# Designing a Minibinder against a GH32 C-terminal Domain-Containing Protein from *Sellimonas* sp.

The target is a GH32 C-terminal domain-containing protein from *Sellimonas* sp.

Target sequence: MESGKLEWGKIFLGKKTVRLTVDKISPDGWMLFAGQPDNEAVFSVKENRAELSFLTKTGGASACGGGREKRTGILAGSVKEVEILIDSSIMEIFINGGEMVFTTRIYLQEKERELRASRTGQMRLGVL

Starting binder sequence: MKRKEWTSTLEDGYLQLDNGNGYLIQIKLEDDAVYLAVDNLEDDDPDTLFVDLNFLGENEDEVEVEITDEDGETLFVETFRRQ

A model of the two together, with the target as the first chain:
Amino acid sequence: MESGKLEWGKIFLGKKTVRLTVDKISPDGWMLFAGQPDNEAVFSVKENRAELSFLTKTGGASACGGGREKRTGILAGSVKEVEILIDSSIMEIFINGGEMVFTTRIYLQEKERELRASRTGQMRLGVL
Amino acid sequence: MKRKEWTSTLEDGYLQLDNGNGYLIQIKLEDDAVYLAVDNLEDDDPDTLFVDLNFLGENEDEVEVEITDEDGETLFVETFRRQ
Repeated sequence: MESGKLEWGKIFLGKKTVRLTVDKISPDGWMLFAGQPDNEAVFSVKENRAELSFLTKTGGASACGGGREKRTGILAGSVKEVEILIDSSIMEIFINGGEMVFTTRIYLQEKERELRASRTGQMRLGVL
Repeated sequence: MKRKEWTSTLEDGYLQLDNGNGYLIQIKLEDDAVYLAVDNLEDDDPDTLFVDLNFLGENEDEVEVEITDEDGETLFVETFRRQ
């Protein structure tokens, strides 16, 4: 039972455009993991801060090189809503109606991609 | 016109929602996370749908799951508890 244990599950997003929206975020924040266990984009928000980081290979949180390093941003007020669009290998994250935007590539494998997120807030997943 | 009747089964902590026409939605509640997968087992891509998750309870151990179509019609709604 090495890294990438069975608890990571499977992703069945197919090839469709996926839109995830979240509001009523807990004071403890909210996190989203997208991609394969060894190559995940990790997005988190808490209070007025947002962070996009990347996990490369099990146990390694080192940068993937280039633009894969941790990125952080400070908003004018608390994070109230997050909208995420996933199309092909592109993930776009819009915070507070676009006050802050992150864009990154993610490593999704067909038929084994799933979204994993904090169990807090109110979430809507659209399959377009 | 096909009847869009969603049914649910709960097995090994996974909630599986099936519309009888190729859509399969799987949800698992873990200690600090929810796993969500959506797939269509048929080759064509049927109608747009939305899955709403509303977490309830002191430890957010319950989730109200609502499935709606593109017109806003509720196709399924149930509340499930973490296994």

Every structure and every effect on binding described here was computed, and none was measured in the laboratory.

## The middle of strand 4

The first mutant carried a single mutation, V34->I, and the running best was the starting design. V34 sits on the binder's strand 4, where its backbone paired with the target's A117 and its side chain rested against the target's A117, R119 and M123. Isoleucine is also greasy and branched, but slightly larger. The mutant was inferior by the score, so the starting design was kept. I34 held the backbone pairing and its contact with A117 but lost R119 and M123, and the binder's L36 lost the target's L125. The extra bulk was probably hard to fit in a closely packed spot.

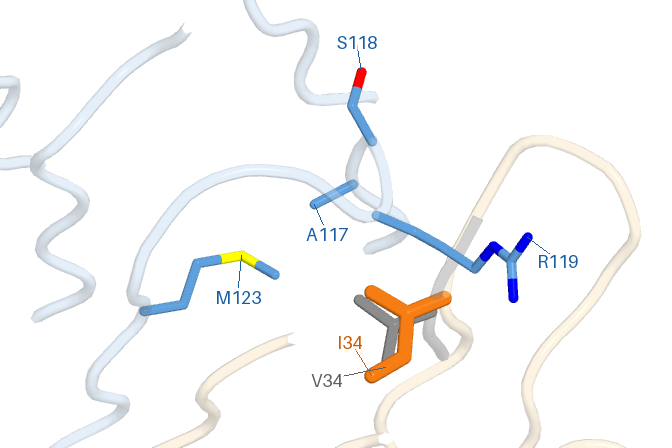
V34->I near the target's A117, S118, R119 and M123, with the old side chain in gray, the new one in orange and the target's residues in blue. Here and below, any dashes link polar atoms that lie close in one sampled model; some don't hold up in repeat predictions, and the text doesn't count them.

The second mutant combined Y35->W with D52->T. Y35, also on strand 4, lay against the target's W8, E114 and R116. D52, on neighboring strand 5, formed a salt bridge with the target's R124. The pair was predicted to weaken binding greatly, and the running best stayed in place. No reliable binding arrangement was predicted, so there are no new contacts to compare. Threonine has no charge to offer R124, which may have contributed, but the bulkier W35 could equally be at fault.

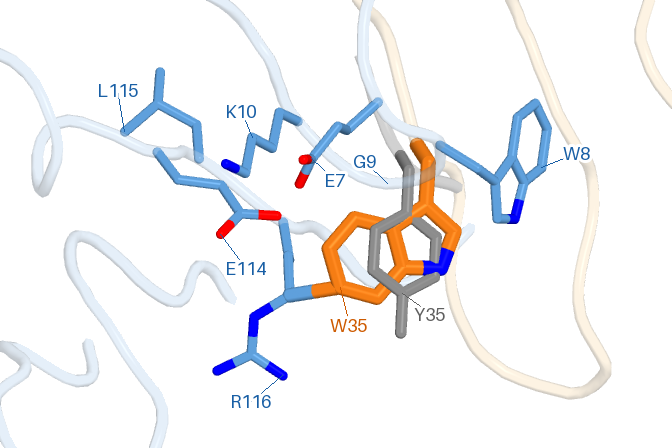
Y35->W beside the target's W8, K10, E114 and R116.

Next came Y35->F with F55->P. The first mutation keeps the aromatic ring and removes only the hydroxyl. The second replaces a strand 5 phenylalanine that touched the target's R119, T120 and M123. This mutant was far inferior by the score and was set aside, again without a dependable predicted complex. Proline fits poorly within a strand, a likely source of trouble, although the missing hydroxyl cannot be cleared.

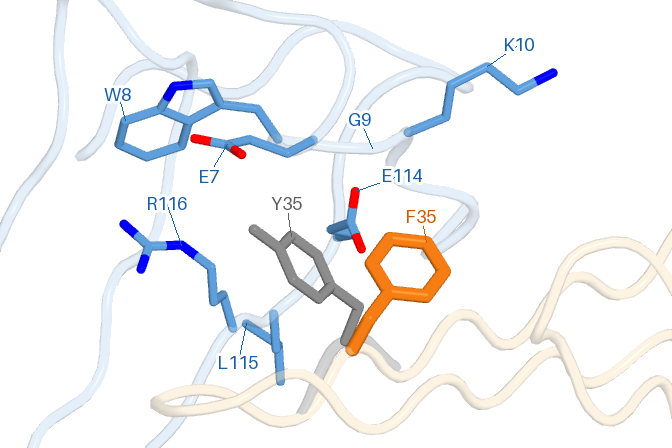
Y35->F laid onto the earlier design's pose, near the target's W8, E114 and R116.

## Strand 5 opposite R124

Two neighbors on strand 5 changed together in the next mutant: F50->W and D52->E. F50 covered the target's R124, G126 and L128, while D52 held its salt bridge with R124. Tryptophan is a larger aromatic, and glutamate is a longer acid. The mutant was predicted to bind much worse, so neither mutation was carried forward. The model gave no trustworthy placement. Because glutamate keeps the negative charge, lost charge cannot be the explanation here; added size at one or both positions is a more plausible one.

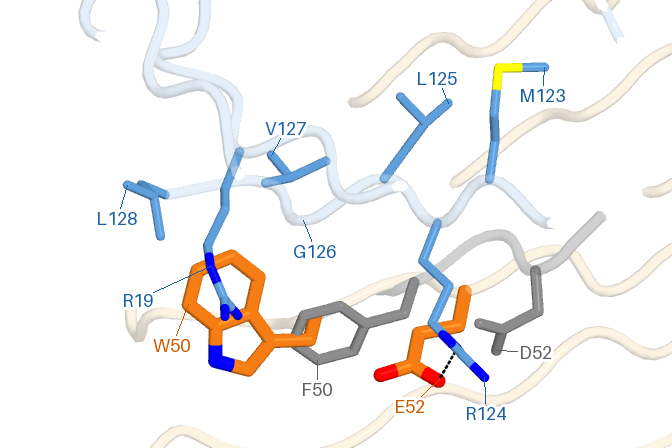
F50->W and D52->E around the target's R124, G126 and L128.

## The start of strand 4

A33->F was tested alone. A33 opens strand 4, and its small side chain touched only the target's R116. Phenylalanine puts a large aromatic ring in its place. The mutant was superior by the score and became the running best. The binder's F33 now lay against the target's own F33, along with A117 and S118, and the binder's D32 gained a backbone pairing with the target's R119. A lost contact between the binder's N54 and the target's Q122 did not outweigh this. The likely reason is the greater greasy surface buried against the target, including its phenylalanine.

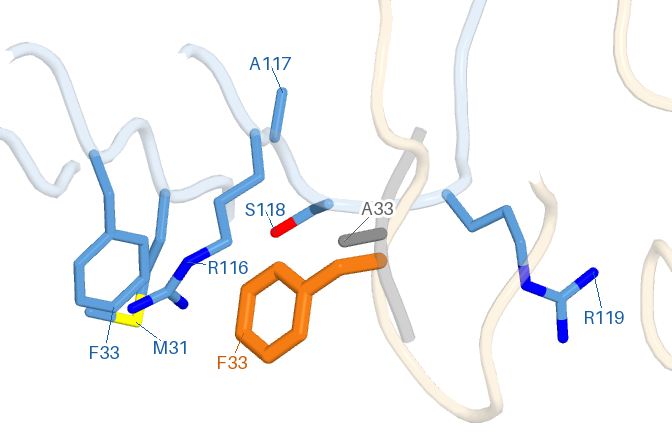
A33->F facing the target's F33, R116, A117 and S118.

## The end of strand 4 and the loop beyond

The next mutant joined N40->M to D52->Y. N40, in the loop after strand 4, came only marginally near the target's F12; D52 still held R124 through its salt bridge. The mutations were expected to hurt badly, and the running best was unchanged. No firm binding arrangement emerged. Tyrosine cannot replace the acid's charge opposite R124, a reasonable suspect, though the effect of M40 was not separated.

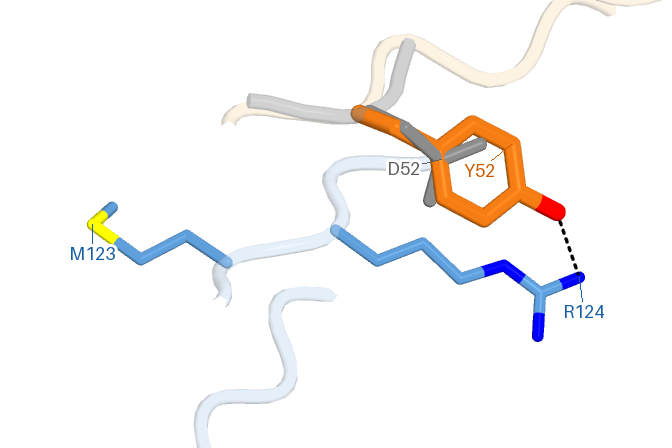
D52->Y beside the target's M123 and R124.

Two tryptophans followed on strand 4: L36->W and D39->W. L36 paired through its backbone with the target's L115 and touched L125 with its side chain. D39 touched the target's L6 and K10 and formed a salt bridge with K10. The double mutant was predicted to diminish binding greatly and was dropped. This time a complex could be examined: W36 had moved onto L115, while W39 had lost K10 and only grazed the target's L13. The binder's L29, V34 and E60 also lost contacts, although F55 gained a backbone pairing with the target's G121. Swapping an acid for a bulky neutral ring beside a lysine probably contributed.

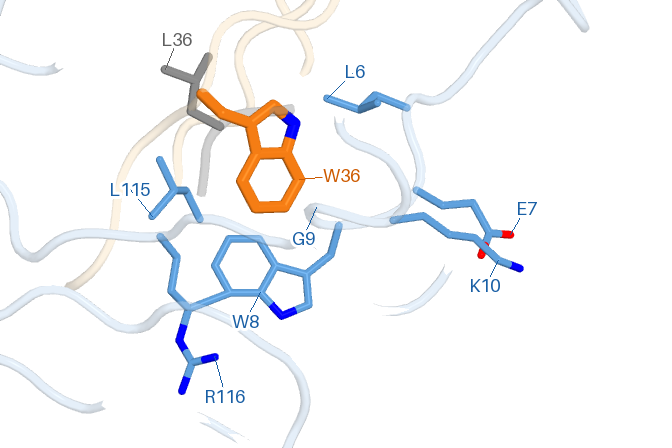
L36->W near the target's W8, K10, L115 and R116.

D39->E then tested a gentler change at the same place, keeping the charge and lengthening the side chain. The prediction was essentially level with the running best, so the mutation was not adopted. E39 kept both its contact and its salt bridge with the target's K10, losing only L6. Retaining the negative charge near this lysine probably explains the small effect.

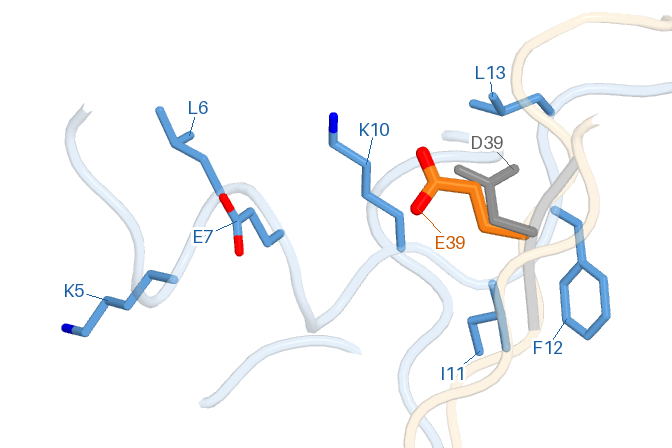
D39->E near the target's L6, K10 and F12.

N40->L with D52->Y resembled the earlier pairing, with leucine now taking the loop position. N40 had little contact to lose, whereas D52 had its salt bridge with the target's R124. The mutant was far inferior by the score, and the running best remained. Once more no convincing complex was predicted. The missing charge at position 52 again fits the result, but both mutants at position 40 carried Y52, so the loop's own contribution stays unknown.

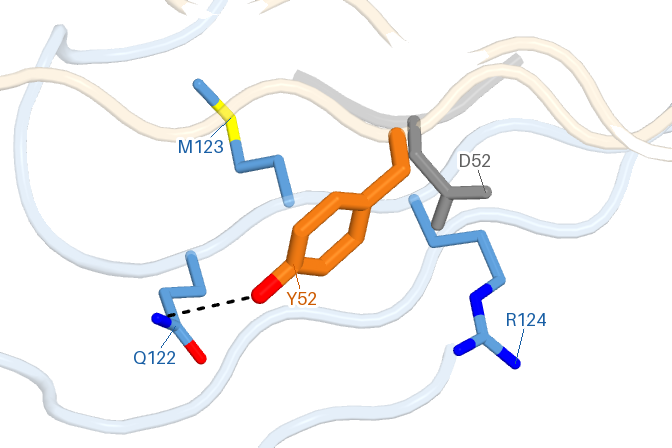
D52->Y near the target's Q122, M123 and R124.

## Y35 and T48

Y35->F returned, this time with T48->F. In the running best, Y35 touched the target's R116, and T48, in the loop before strand 5, touched L128. The pair was predicted to weaken binding severely and was rejected, with no reliable pose to inspect. The large ring at position 48 may have crowded its surroundings, but the tyrosine's lost hydroxyl could also matter.

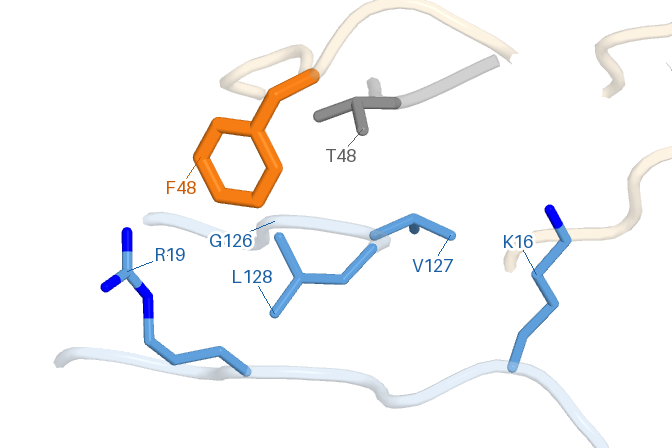
T48->F near the target's G126, V127 and L128.

## Away from the contact surface

L10->Q and E64->K both lie on the binder's outer strands, 1 and 6, and neither original residue had a lasting contact with the target. One mutation replaces a greasy side chain with a polar one; the other reverses a charge. Together they were predicted to boost binding, and the double mutant became the running best. Neither new side chain touched the target. Elsewhere, the binder's L41 gained K15, while N59 and E60 gained contacts with R119; E30 lost its backbone hydrogen bond to R119, and E60 lost T120. These modest shifts do not explain the gain, and the two mutations cannot be ranked against each other.

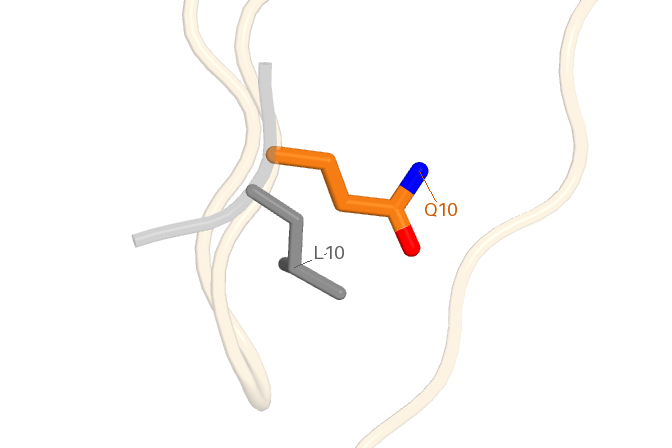
L10->Q on the binder, with no target residue close enough to be drawn.

## Around R119

L29->G and D61->E came next. L29, on strand 3, lay against the target's R119, while D61, in a loop, was only marginally close to it. The mutant was predicted to bind far worse and was not kept. G29 retained only a trace of contact with R119, and E61 had none. The binder's D32 gained a salt bridge with R119, but L41, L53 and N59 each lost a contact. Glycine has no side chain with which to cover the arginine, a likely part of the loss.

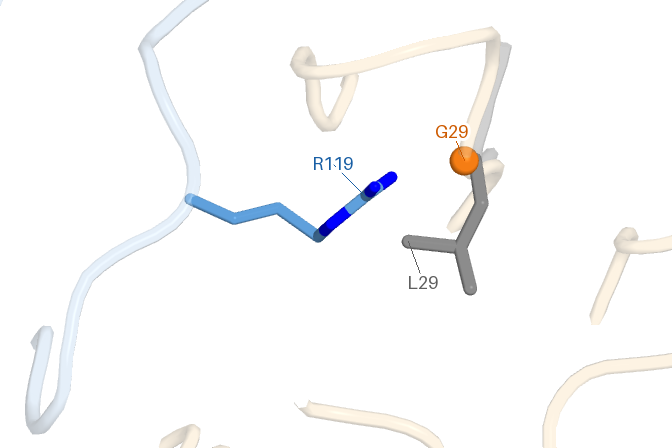
L29->G beside the target's R119.

## The K10 to K15 stretch

D39->T was combined with L41->V. In the running best, D39 touched the target's F12, and L41 reached both F12 and K15. The mutant was inferior by the score, so both original residues stayed. T39's side chain formed a hydrogen bond to the backbone of K10, but V41 touched nothing on the target. Valine's shorter side chain probably gave up useful greasy contact, though the lost acid at position 39 may also count.

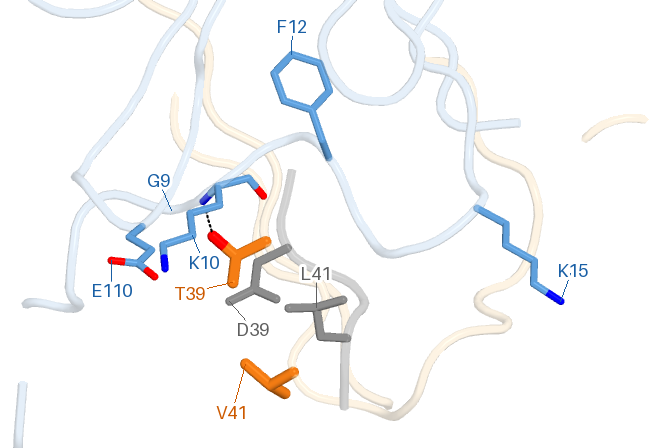
D39->T and L41->V near the target's K10, F12 and K15.

## Along strand 5

T48->I and D52->N changed the loop and strand 5 together. T48 touched the target's L128, and D52 formed its salt bridge with R124. Asparagine is close to aspartate in size but uncharged. The mutant was expected to hurt binding greatly, and the running best stood. N52 still touched R124 without the salt bridge, I48 came only slightly near V127 and L128, and the binder's L41 lost K15. Losing the charge pair is a likely factor, with I48 a possible second.

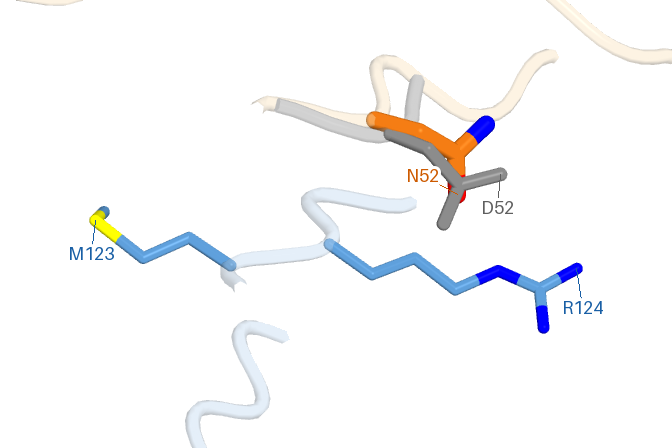
D52->N beside the target's M123 and R124.

L49->V and L53->S altered two strand 5 residues whose backbones paired with the target's V127 and M123; L53's side chain also touched M123. The double mutant was far inferior by the score and was discarded. V49's backbone now paired with L125 instead, and S53 had only faint contacts. Small, polar serine is a poor substitute for leucine against methionine, which may account for part of the drop.

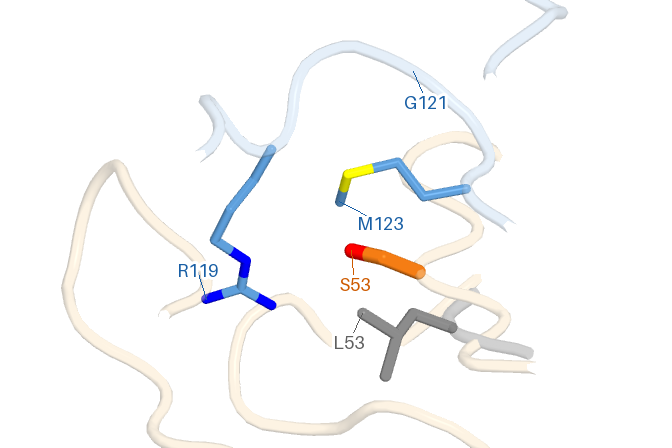
L53->S near the target's R119, G121 and M123.

D52->T was then joined by N54->R. D52 still bridged to the target's R124, while N54 only skirted Q122. The mutant was predicted to weaken binding greatly, leaving the running best unchanged and no credible complex to study. Removing a negative charge and adding a positive one near R124 would be expected to repel, although the two effects were not separated.

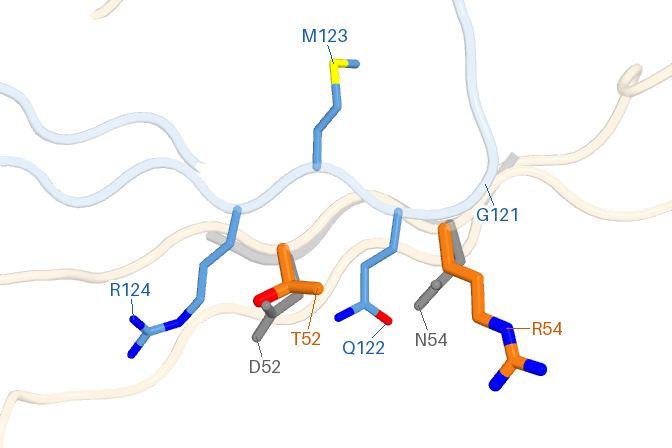
D52->T and N54->R near the target's Q122, M123 and R124.

## Strand 4 and the R119 loop

F33->A restored the original small residue at position 33, alongside E60->G. The binder's F33 touched the target's F33, R116 and A117; E60 touched R119 and bonded to it through its backbone. The mutant was predicted to bind far worse, so both residues were retained. A33 and G60 kept only weak contacts, and D32 lost its backbone pairing with R119, although D45 gained a salt bridge with K16. Lost aromatic surface fits the earlier A33->F result, but E60->G may share the blame.

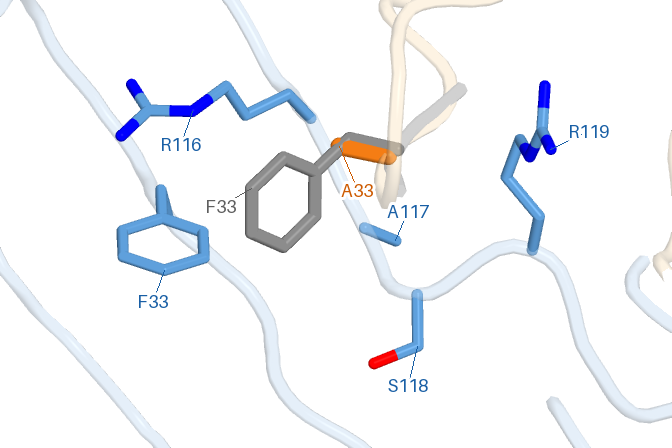
F33->A near the target's F33, R116, A117 and R119.

The overall best was therefore the design carrying A33->F, L10->Q and E64->K, predicted to bind far better than the starting design.

Final binder sequence: MKRKEWTSTQEDGYLQLDNGNGYLIQIKLEDDFVYLAVDNLEDDDPDTLFVDLNFLGENEDEVKVEITDEDGETLFVETFRRQ

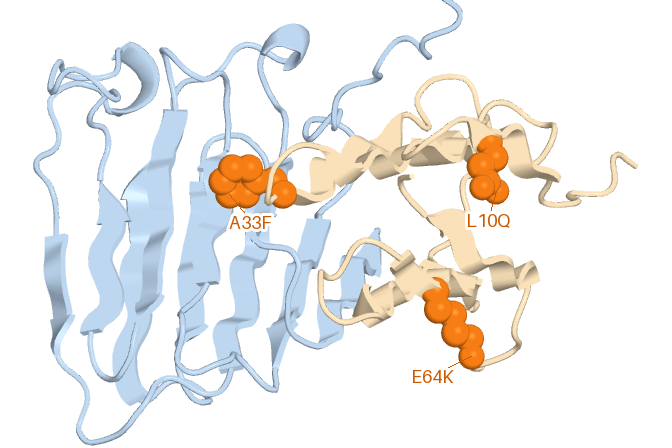
The whole final complex, with the target in pale blue, the binder in pale orange and the side chains that differ from the start as orange spheres.

## What this target wants from a binder

The predictions favor two binder strands, 4 and 5, whose backbones pair with the target's strands, leaving side chains to fill the spaces between. The clearest lesson is at position 33: a large aromatic facing the target's F33 and A117 was favored when tested alone. At position 34, valine was preferred to the slightly larger isoleucine.

Opposite the target's R124, aspartate at position 52 is the safest choice. Every mutant that replaced it scored far worse, even with glutamate, but each carried a second mutation. Near K10, an acid at position 39 is sensible, and aspartate and glutamate were nearly equivalent.

Greasy residues at 29, 41 and 53 appear useful against R119, F12 with K15, and M123, respectively. Y35, F50, T48 and F55 are also best left alone, though their mutants never isolated them. What to avoid is extra bulk in packed positions, lost acids beside the target's arginine and lysine, and proline within a pairing strand. Finally, residues far from the target can matter: Q10 and K64 together were favored, for reasons the contacts do not show.